Shaping a minibinder against thiamine-phosphate synthase

The target is thiamine-phosphate synthase from Marinilabiliaceae, an enzyme of vitamin B1 biosynthesis.

Its sequence, which may cover just one domain, is: MKKKSIARLHFITSPSPQGYLDQIQSVVFGGANWVQLRMKDEAIEEIEKTAVQALSFCMDNGTTFIMNDHVEIAAKIGADGVHLGKNDISPDQAREILGPQAIIGGTANTFDDIERLVSMGVDYIGLGPFRFTETKKNLSPVLGIESYNSIVSKCKEKGITIPIIAIGGLIADDLQDLFSSGVHGVAVSSFITKQEQPGAATLELLQKIGKYSSANWTKFH

The starting binder, 90 residues long, is: MSKKEKLIQVAIEIVEQYIKMLRKGKGNLTNKKLQRLAKRIMNLAKEIAGDKYKEPIEEQYEAAKNAKTDEEKIKILEKLKEILEKLLKE

Backbone model:
């Protein structure tokens, strides 16, 4: 049985006056097929309640639903998968809880991190931070485009084919260079949630991603 | 504005954006993406007004399956917009 494919746009929630479910609904109408619920500094009961509502909406709309951490909640409600940071449980431990069909992503800051995550059986890698962002505290040193070019090139040399998702402070103007580096996709959070119309902003990003991720585009860069 | 009204307005904005893009020849709207949008609008309509708009939205879903031109897609989007505007008044 085959897992769901890894999307080229990962929307990650952030705090907003409208709330987490409203964010998800707006970006899904804008065309997002992949959302990650991240609810920092919230009570576990509120995280589970919101996750149940968000998963139900995502299932009805054909959208992949990922929990940021909270592997036990993900298992309990049947989320499509989890994304794990460096201080979360290890990907191999999460796999024991979630089973072989779950999507497991891991955070990497260096090529050595990528090798470690691959050995633990992740399905995708979040490589960052590209730029400083207030969305995540305790950030590692900023990578920038030169580090993405170098790290992705080294992955290719070593035969590492796991999808790499660029993360951390991304804005629309970063996409051309990032896709030229060979990343599979990008993750965004506050860039979308701070827009007056998050759904329309999502649609515009998806149009650019389609352009920059095409076989002809990546062939020339 | 209520949460339901806000989501209807989001859907209208998306439909309007696609119409503008197609009229300018600058958008990529596949039949599959248009069908997904119609289904999302159907789910929203069902939540707000039950089956009142089920048949007209299903007609647009099936039209999207076989659309061959941007003009056909624009007509589908215009009908979906009309339904959303009626929902907003519910």
């Amino acid at each position: 049985m085959k897992k769901k494919s890894i999307a080229r746009l990962h929307f990650i929630t952030s705090p907003s006056p409208q709330g987490y479910l409203d964010q998800i609904q707006s970006v899904v109408f804008g065309g997002a097929n992949w959302v990650q619920l991240r609810m920092k500094d919230e009570a576990i009961e509120e995280i589970e309640k919101t996750a149940v509502q968000a998963l139900s909406f995502c299932m009805d709309n054909g959208t992949t639903f990922i929990m940021n951490d909270h592997v036990e909640i993900a298992a309990k409600i049947g989320a499509d998968g989890v994304h794990l940071g460096k201080n979360d449980i290890s990907p191999d431990q999460a796999r024991e809880i979630l089973g072989p069909q779950a999507i497991i992503g891991g955070t990497a800051n260096t090529f050595d991190d990528i090798e470690r995550l691959v050995s633990m059986g992740v399905d995708y890698i979040g490589l960052g931070p590209f730029r400083f962002t207030e969305t995540k505290k305790n950030l590692s040193p900023v990578l920038g485009i030169e580090s993405y070019n170098s790290i992705v090139s080294k992955c290719k040399e070593k035969g590492i084919t796991i999808p790499i998702i660029a993360i951390g402070g991304l804005i629309a103007d970063d996409l051309q260079d990032l896709f030229s580096s060979g990343v599979h996709g990008v993750a965004v959070s506050s860039f979308i949630t701070k827009q007056e119309q998050p759904g329309a902003a999502t649609l515009e990003l998806l149009q650019k991603i389609g352009k920059y991720s095409s076989a002809n585009w990546t062939k020339f860069h | 504005m209520s949460k339901k009204e806000k989501l209807i307005q989001v859907a209208i904005e998306i439909v309007e954006q696609y119409i503008k893009m197609l009229r300018k020849g600058k958008g990529n709207l596949t039949n599959k993406k248009l069908q997904r949008l119609a289904k999302r609008i159907m789910n929203l309509a069902k939540e707000i007004a039950g089956d009142k708009y089920k048949e007209p939205i299903e007609e647009q879903y099936e039209a999207a399956k076989n659309a061959k031109t941007d003009e056909e897609k624009i007509k589908i989007l215009e009908k979906l917009k009309e339904i959303l505007e009626k929902l907003l008044k519910e």

The site on the target is largely helical. Phe29, Gly30, Gly199, Ala200 and Leu203 offer a nonpolar surface, accompanied by polar residues such as Asp22, Gln25, Asn33, Asp60, Asn61, Glu204 and Gln207. The binder meets it with its first two helices and the loop between them. All structures and binding outcomes here are computed predictions, not laboratory measurements.

Each variant makes a change in the binder and is compared with the reference, the best design so far, which is initially the starting binder.

Does Gly27Ser impair predicted binding to the target? No, it is left about the same. This loop position only grazes the target's Gln207 with either residue. The binder's Arg36 loses a hydrogen bond to the backbone of the target's Gly62, at no evident cost. The reference keeps glycine.

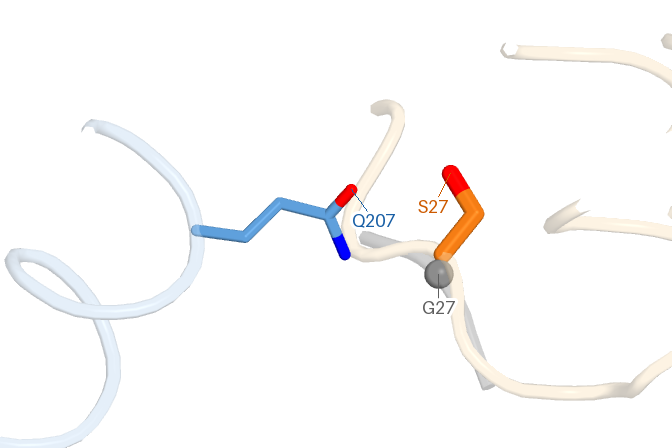
Gly27Ser is shown with the target's Gln207, with the old side chain in gray, the new one in orange and the target in blue. Only one of the repeated predictions is pictured each time, with dashes for its possible hydrogen bonds; the description keeps to bonds found in a majority of the models.

With Ile14Thr, is binding tightened or loosened? Greatly loosened, by the look of the prediction. In the first helix, isoleucine rests against the target's Phe29, Gly30, Gly199 and Leu203, bridging two stretches of the target chain. Threonine hardly reaches them, and is probably too small and polar for this surface.

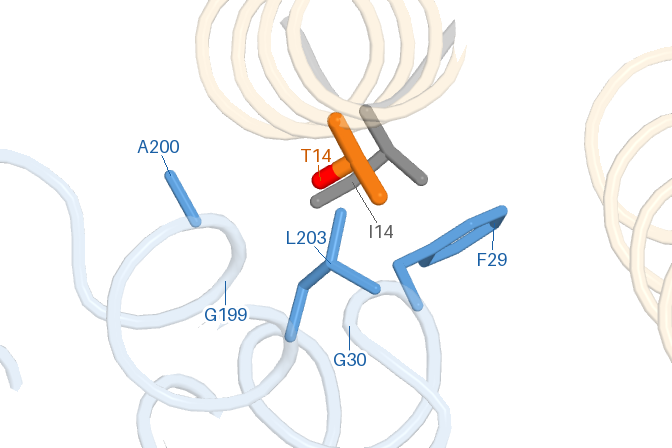
Ile14Thr is shown with the target's Phe29, Gly30, Gly199, Ala200 and Leu203.

Can you tell whether Tyr18Phe improves or worsens predicted binding? It worsens it greatly. Both rings lie against the target's Leu203 from the first helix, and only a hydroxyl group is removed. The contacts do not explain the loss.

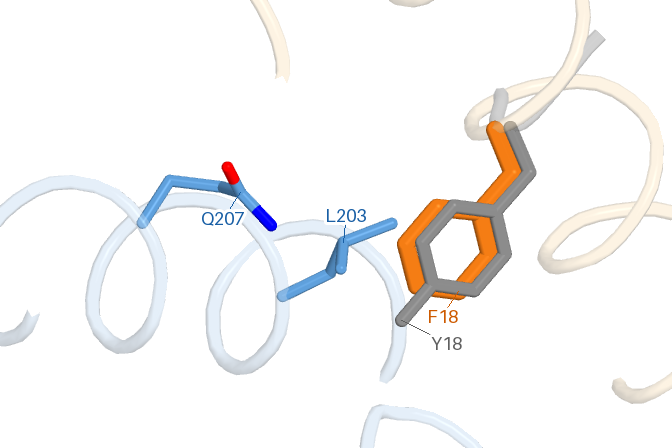
Tyr18Phe is shown with the target's Leu203 and Gln207.

Does Ile14Leu impair binding? Yes, predicted binding is severely impaired. The variant cannot be placed reliably on the target, so its contacts are unknown. Leucine matches isoleucine in size and nonpolar character but branches differently. Taken with the threonine result, this suggests that the surface between the target's Phe29 and Leu203 selects for shape as well as chemistry.

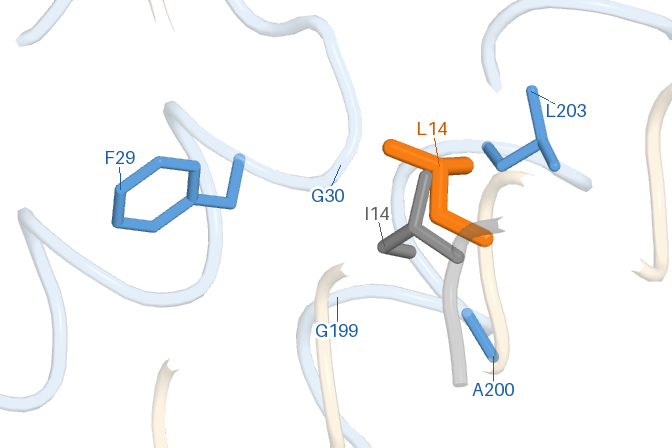
Ile14Leu is shown with the target's Phe29, Gly30, Gly199, Ala200 and Leu203.

With Leu7Tyr, is modelled binding tightened or loosened? Loosened, by a wide margin. Leucine, early in the first helix, sits against the target's Gln25 and Phe29. Tyrosine hydrogen bonds to the target's Asp22 and Gln25 but leaves Phe29. Elsewhere, the binder's Lys6 gains a salt bridge to that aspartate and its Val10 meets that phenylalanine, while its Arg36 loses hydrogen bonds to the target's Asn33 and Gly62. The gains apparently fail to replace what is lost.

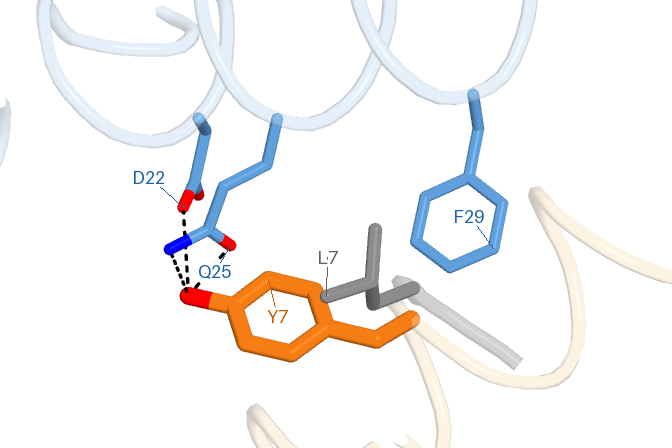
Leu7Tyr is shown with the target's Asp22, Gln25 and Phe29.

Can you tell whether Asn43Asp improves or worsens binding? It worsens predicted binding sharply. Asparagine, in the second helix, hydrogen bonds to the backbone of the target's Asp60. No dependable arrangement emerges for the variant, but aspartate lacks the amide's hydrogen bond donor and would bring negative charge near an acidic residue. Either could be responsible.

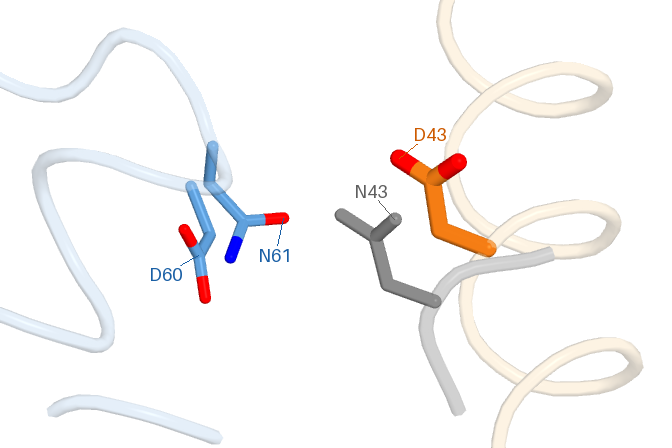
Asn43Asp is shown with the target's Asp60 and Asn61.

Does Leu7Phe impair predicted binding? Yes, badly. The ring lies against the target's Asp22 and Gln25, giving up leucine's contact with the target's Phe29, and the binder's Arg36 again loses its hydrogen bonds. Since both aromatic residues fare poorly, ring bulk is a likelier cause than tyrosine's hydroxyl.

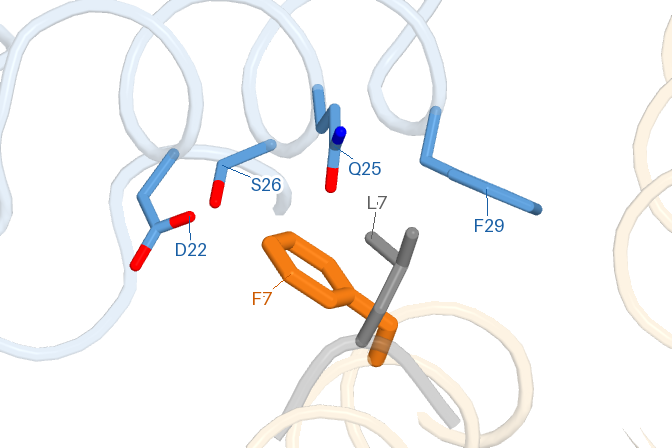
Leu7Phe is shown with the target's Asp22, Gln25, Ser26 and Phe29.

With Val10Gln, is binding tightened or loosened? Much loosened, according to the prediction. Valine, in the first helix, nestles against the target's Ser26. With glutamine, the binder's placement is too uncertain to read contacts from. A longer, polar side chain may not fit where compact valine does.

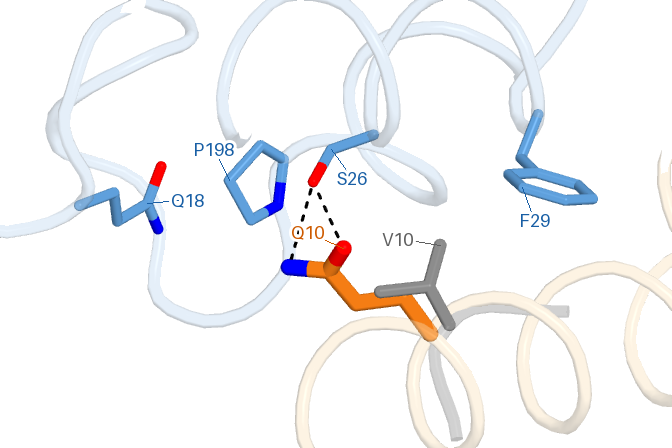
Val10Gln is shown with the target's Gln18, Ser26, Phe29 and Pro198.

Can you tell whether Gln17Leu improves or worsens predicted binding? It improves it. Glutamine, in the first helix, touches the target's Leu203 and hydrogen bonds to its Glu204. Leucine gives up that bond but fits against both residues and the target's Ala200. Broader nonpolar contact seems to outweigh the loss, even though the binder's Arg36 also drops its hydrogen bond to the target's Asn33. This variant becomes the reference.

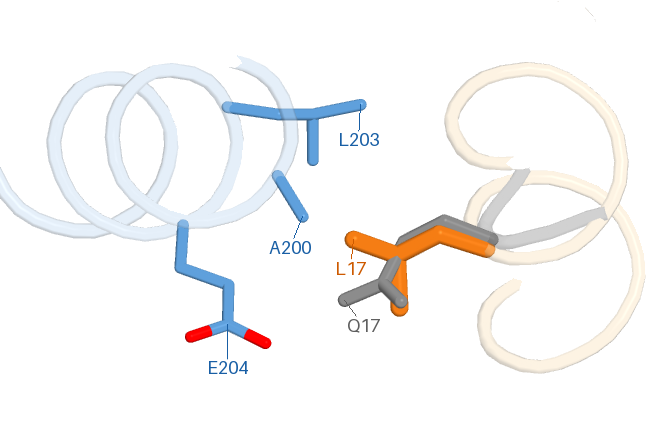
Gln17Leu is shown with the target's Ala200, Leu203 and Glu204.

Does Arg36Leu impair binding? No, it improves predicted binding. In the reference, this arginine in the second helix only brushes the target's Asn33, and leucine makes similarly faint contact with the target's Asn33 and Asn61. No new interaction explains the gain, which may come from removing a long, charged side chain that has lost its partners. Leu36 joins Leu17 in the reference.

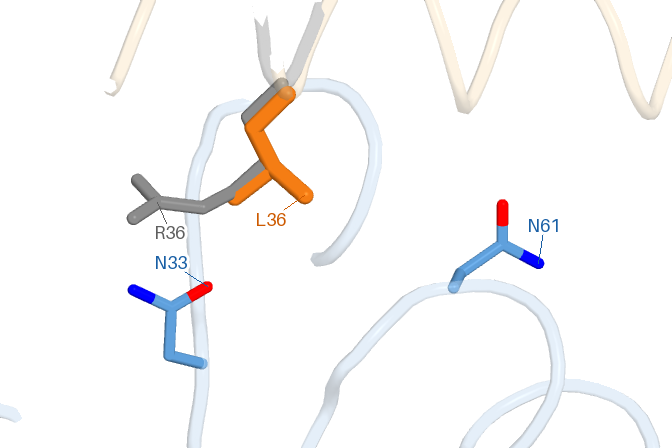
Arg36Leu is shown with the target's Asn33 and Asn61.

With Leu37Tyr, is computed binding tightened or loosened? Greatly loosened. Leucine, in the second helix, scarcely meets the target's Phe29, whereas tyrosine presses against it. However, the binder's Ile14 loses its contact with that ring, and its Asn43 loses a hydrogen bond to the target's Asn61. The larger side chain may crowd out a more useful neighbour.

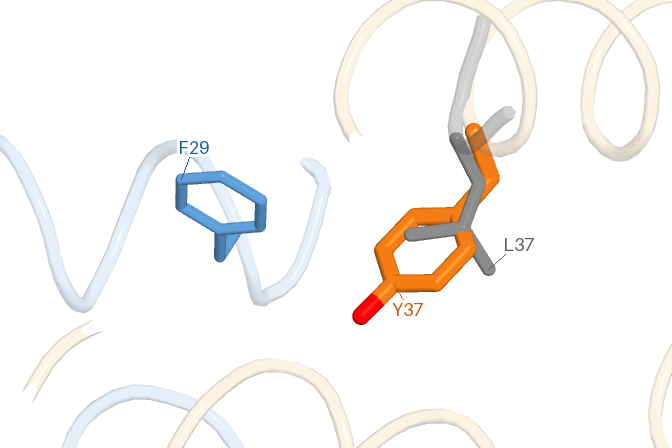
Leu37Tyr is shown with the target's Phe29.

Can you tell whether Met21Thr improves or worsens binding? It is predicted to worsen it. Methionine reaches from the first helix to the target's Leu203 and Gln207. Threonine keeps only a light touch on the latter, and the binder's Ile14 also comes away from the target's Leu203. Threonine is probably too short to cover this patch.

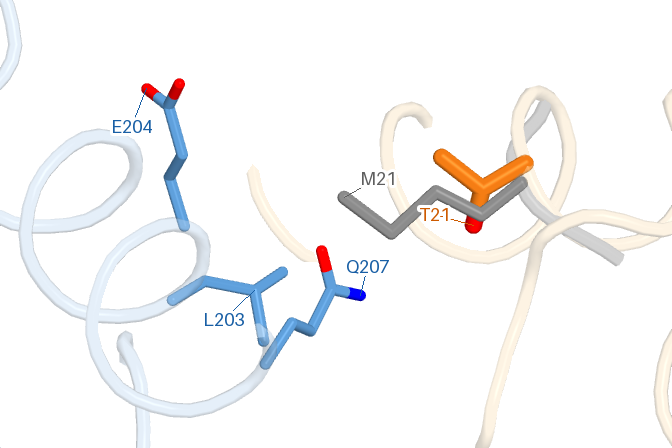
Met21Thr is shown with the target's Leu203, Glu204 and Gln207.

Does Lys3Arg impair binding? No, predicted binding is left intact. Lysine, near the start of the first helix, skims the target's Asp22, while arginine forms a salt bridge with it. Such a pair may add little where water competes for both charges. The reference keeps lysine.

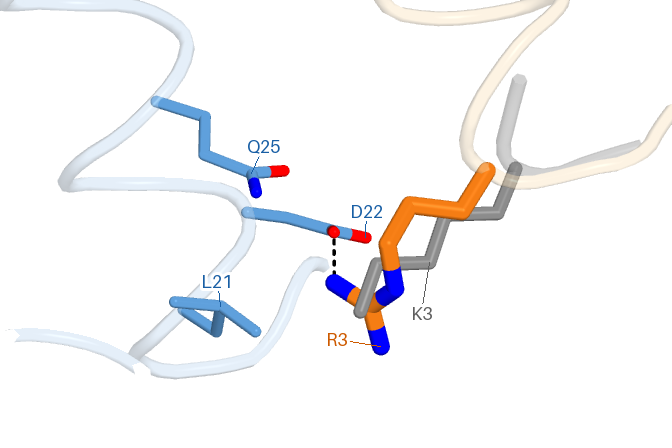
Lys3Arg is shown with the target's Leu21, Asp22 and Gln25.

With Leu17Phe, is modelled binding tightened or loosened? Loosened, and by a lot. Leucine fits against the target's Ala200, Leu203 and Glu204, but the variant yields no trustworthy complex to compare. Being nonpolar is apparently not enough here, and a rigid ring may be too large.

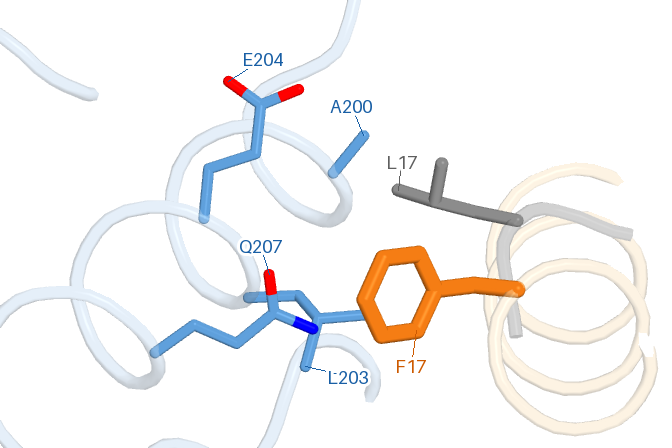
Leu17Phe is shown with the target's Ala200, Leu203, Glu204 and Gln207.

Can you tell whether Gly27Gln improves or worsens predicted binding? It worsens it. Glycine's faint contact with the target's Gln207 gives way to no lasting contact, and the binder's Glu13 loses its hydrogen bond to the target's Gln197. Since serine is tolerated, the loop may need a small residue to hold its shape.

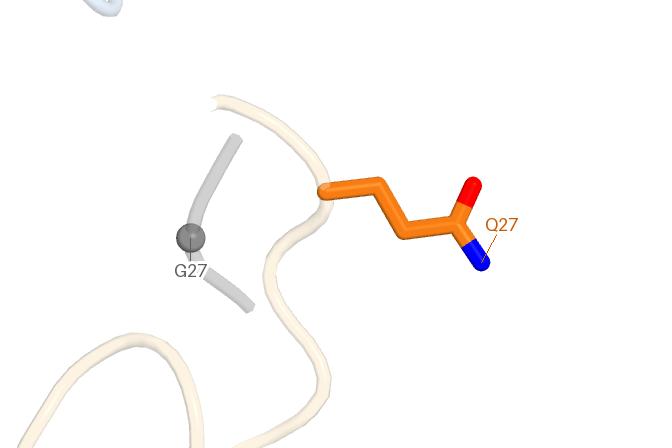
Gly27Gln is shown with the old binder overlaid on the new pose and no target residue near enough to draw.

Does Leu36Gln impair binding? No, it improves predicted binding. Where leucine only grazes the target's Asn33 and Asn61, glutamine hydrogen bonds to the former. The binder's Lys33 also gains a hydrogen bond to the backbone of the target's Gly31. Like leucine, glutamine is uncharged and shorter than arginine, but its amide seems better matched to this polar loop of the target. This variant becomes the reference.

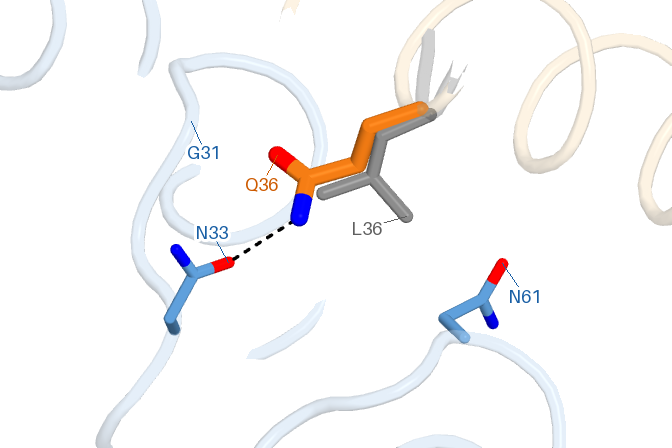
Leu36Gln is shown with the target's Gly31, Asn33 and Asn61.

With Lys3Arg on this new reference, is predicted binding tightened or loosened? Seemingly neither. Arginine again turns a faint contact with the target's Asp22 into a salt bridge, and now also leans on the target's Leu21. The added contacts bring no clear benefit, so lysine stays.

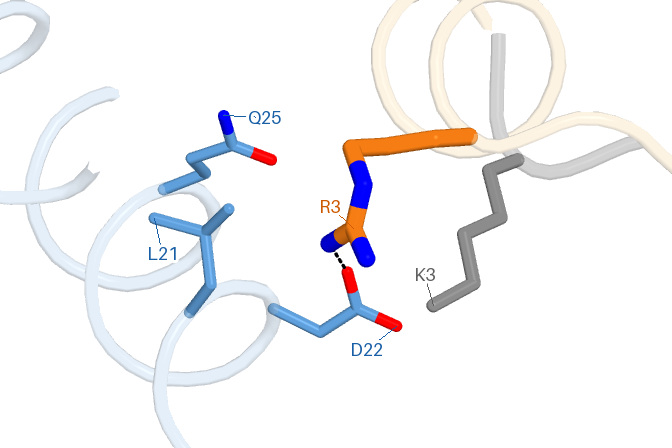
Lys3Arg is shown with the target's Leu21, Asp22 and Gln25.

Can you tell whether Leu37Tyr improves or worsens binding of this reference? It worsens predicted binding greatly. Tyrosine again settles on the target's Phe29, which leucine hardly reaches, and the binder's Ile14 again loses that contact. The binder's Met21 also leaves the target's Leu203, and its Arg40 loses a hydrogen bond to the backbone of the target's Ala32. The repeated pattern supports crowding as the cause.

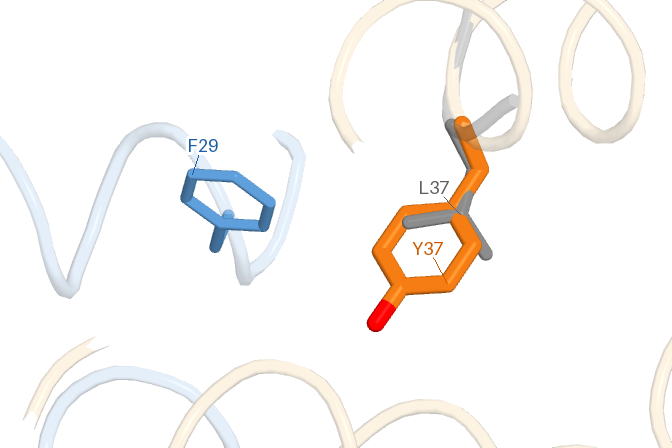
Leu37Tyr is shown with the target's Phe29.

The best design overall carries Gln17Leu and Arg36Gln, the latter reached by way of leucine. It is predicted to bind far better than the starting binder, and its interface is modelled with confidence.

Its sequence is: MSKKEKLIQVAIEIVELYIKMLRKGKGNLTNKKLQQLAKRIMNLAKEIAGDKYKEPIEEQYEAAKNAKTDEEKIKILEKLKEILEKLLKE

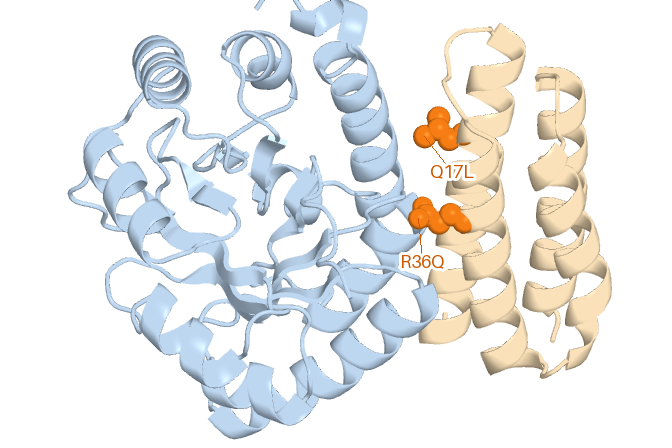
The final complex is shown with the target in pale blue, the binder in pale orange and the changed side chains, Leu17 and Gln36, as orange spheres.

For this target, the predictions favor closely fitted nonpolar contact over its Phe29 and Leu203. On the binder, that means leucine at 7, isoleucine at 14, leucine at 17 and a long methionine at 21, with compact valine at 10. Tyrosine is preferred to phenylalanine at 18, for reasons the contacts leave open. The binder's Ala11 and Leu44 also cover the target's Phe29, though neither is varied.

Along the binder's second helix, the predictions favor neutral amides: Gln36 for the target's Asn33, and Asn43 for the target's Asp60 and Asn61. The binder's Arg40 makes a web of hydrogen bonds in the same region, and its Glu13 and Asn28 bond to the target's Gln197 and Gln207 respectively, but their importance is untested.

The predictions argue against aromatic rings at binder positions 7, 17 and 37, threonine at 14 or 21, leucine at 14, glutamine at 10 or 27, and negative charge at 43. They favor preserving the fit around the target's Phe29 and Leu203 over adding polar contacts to its Asp22.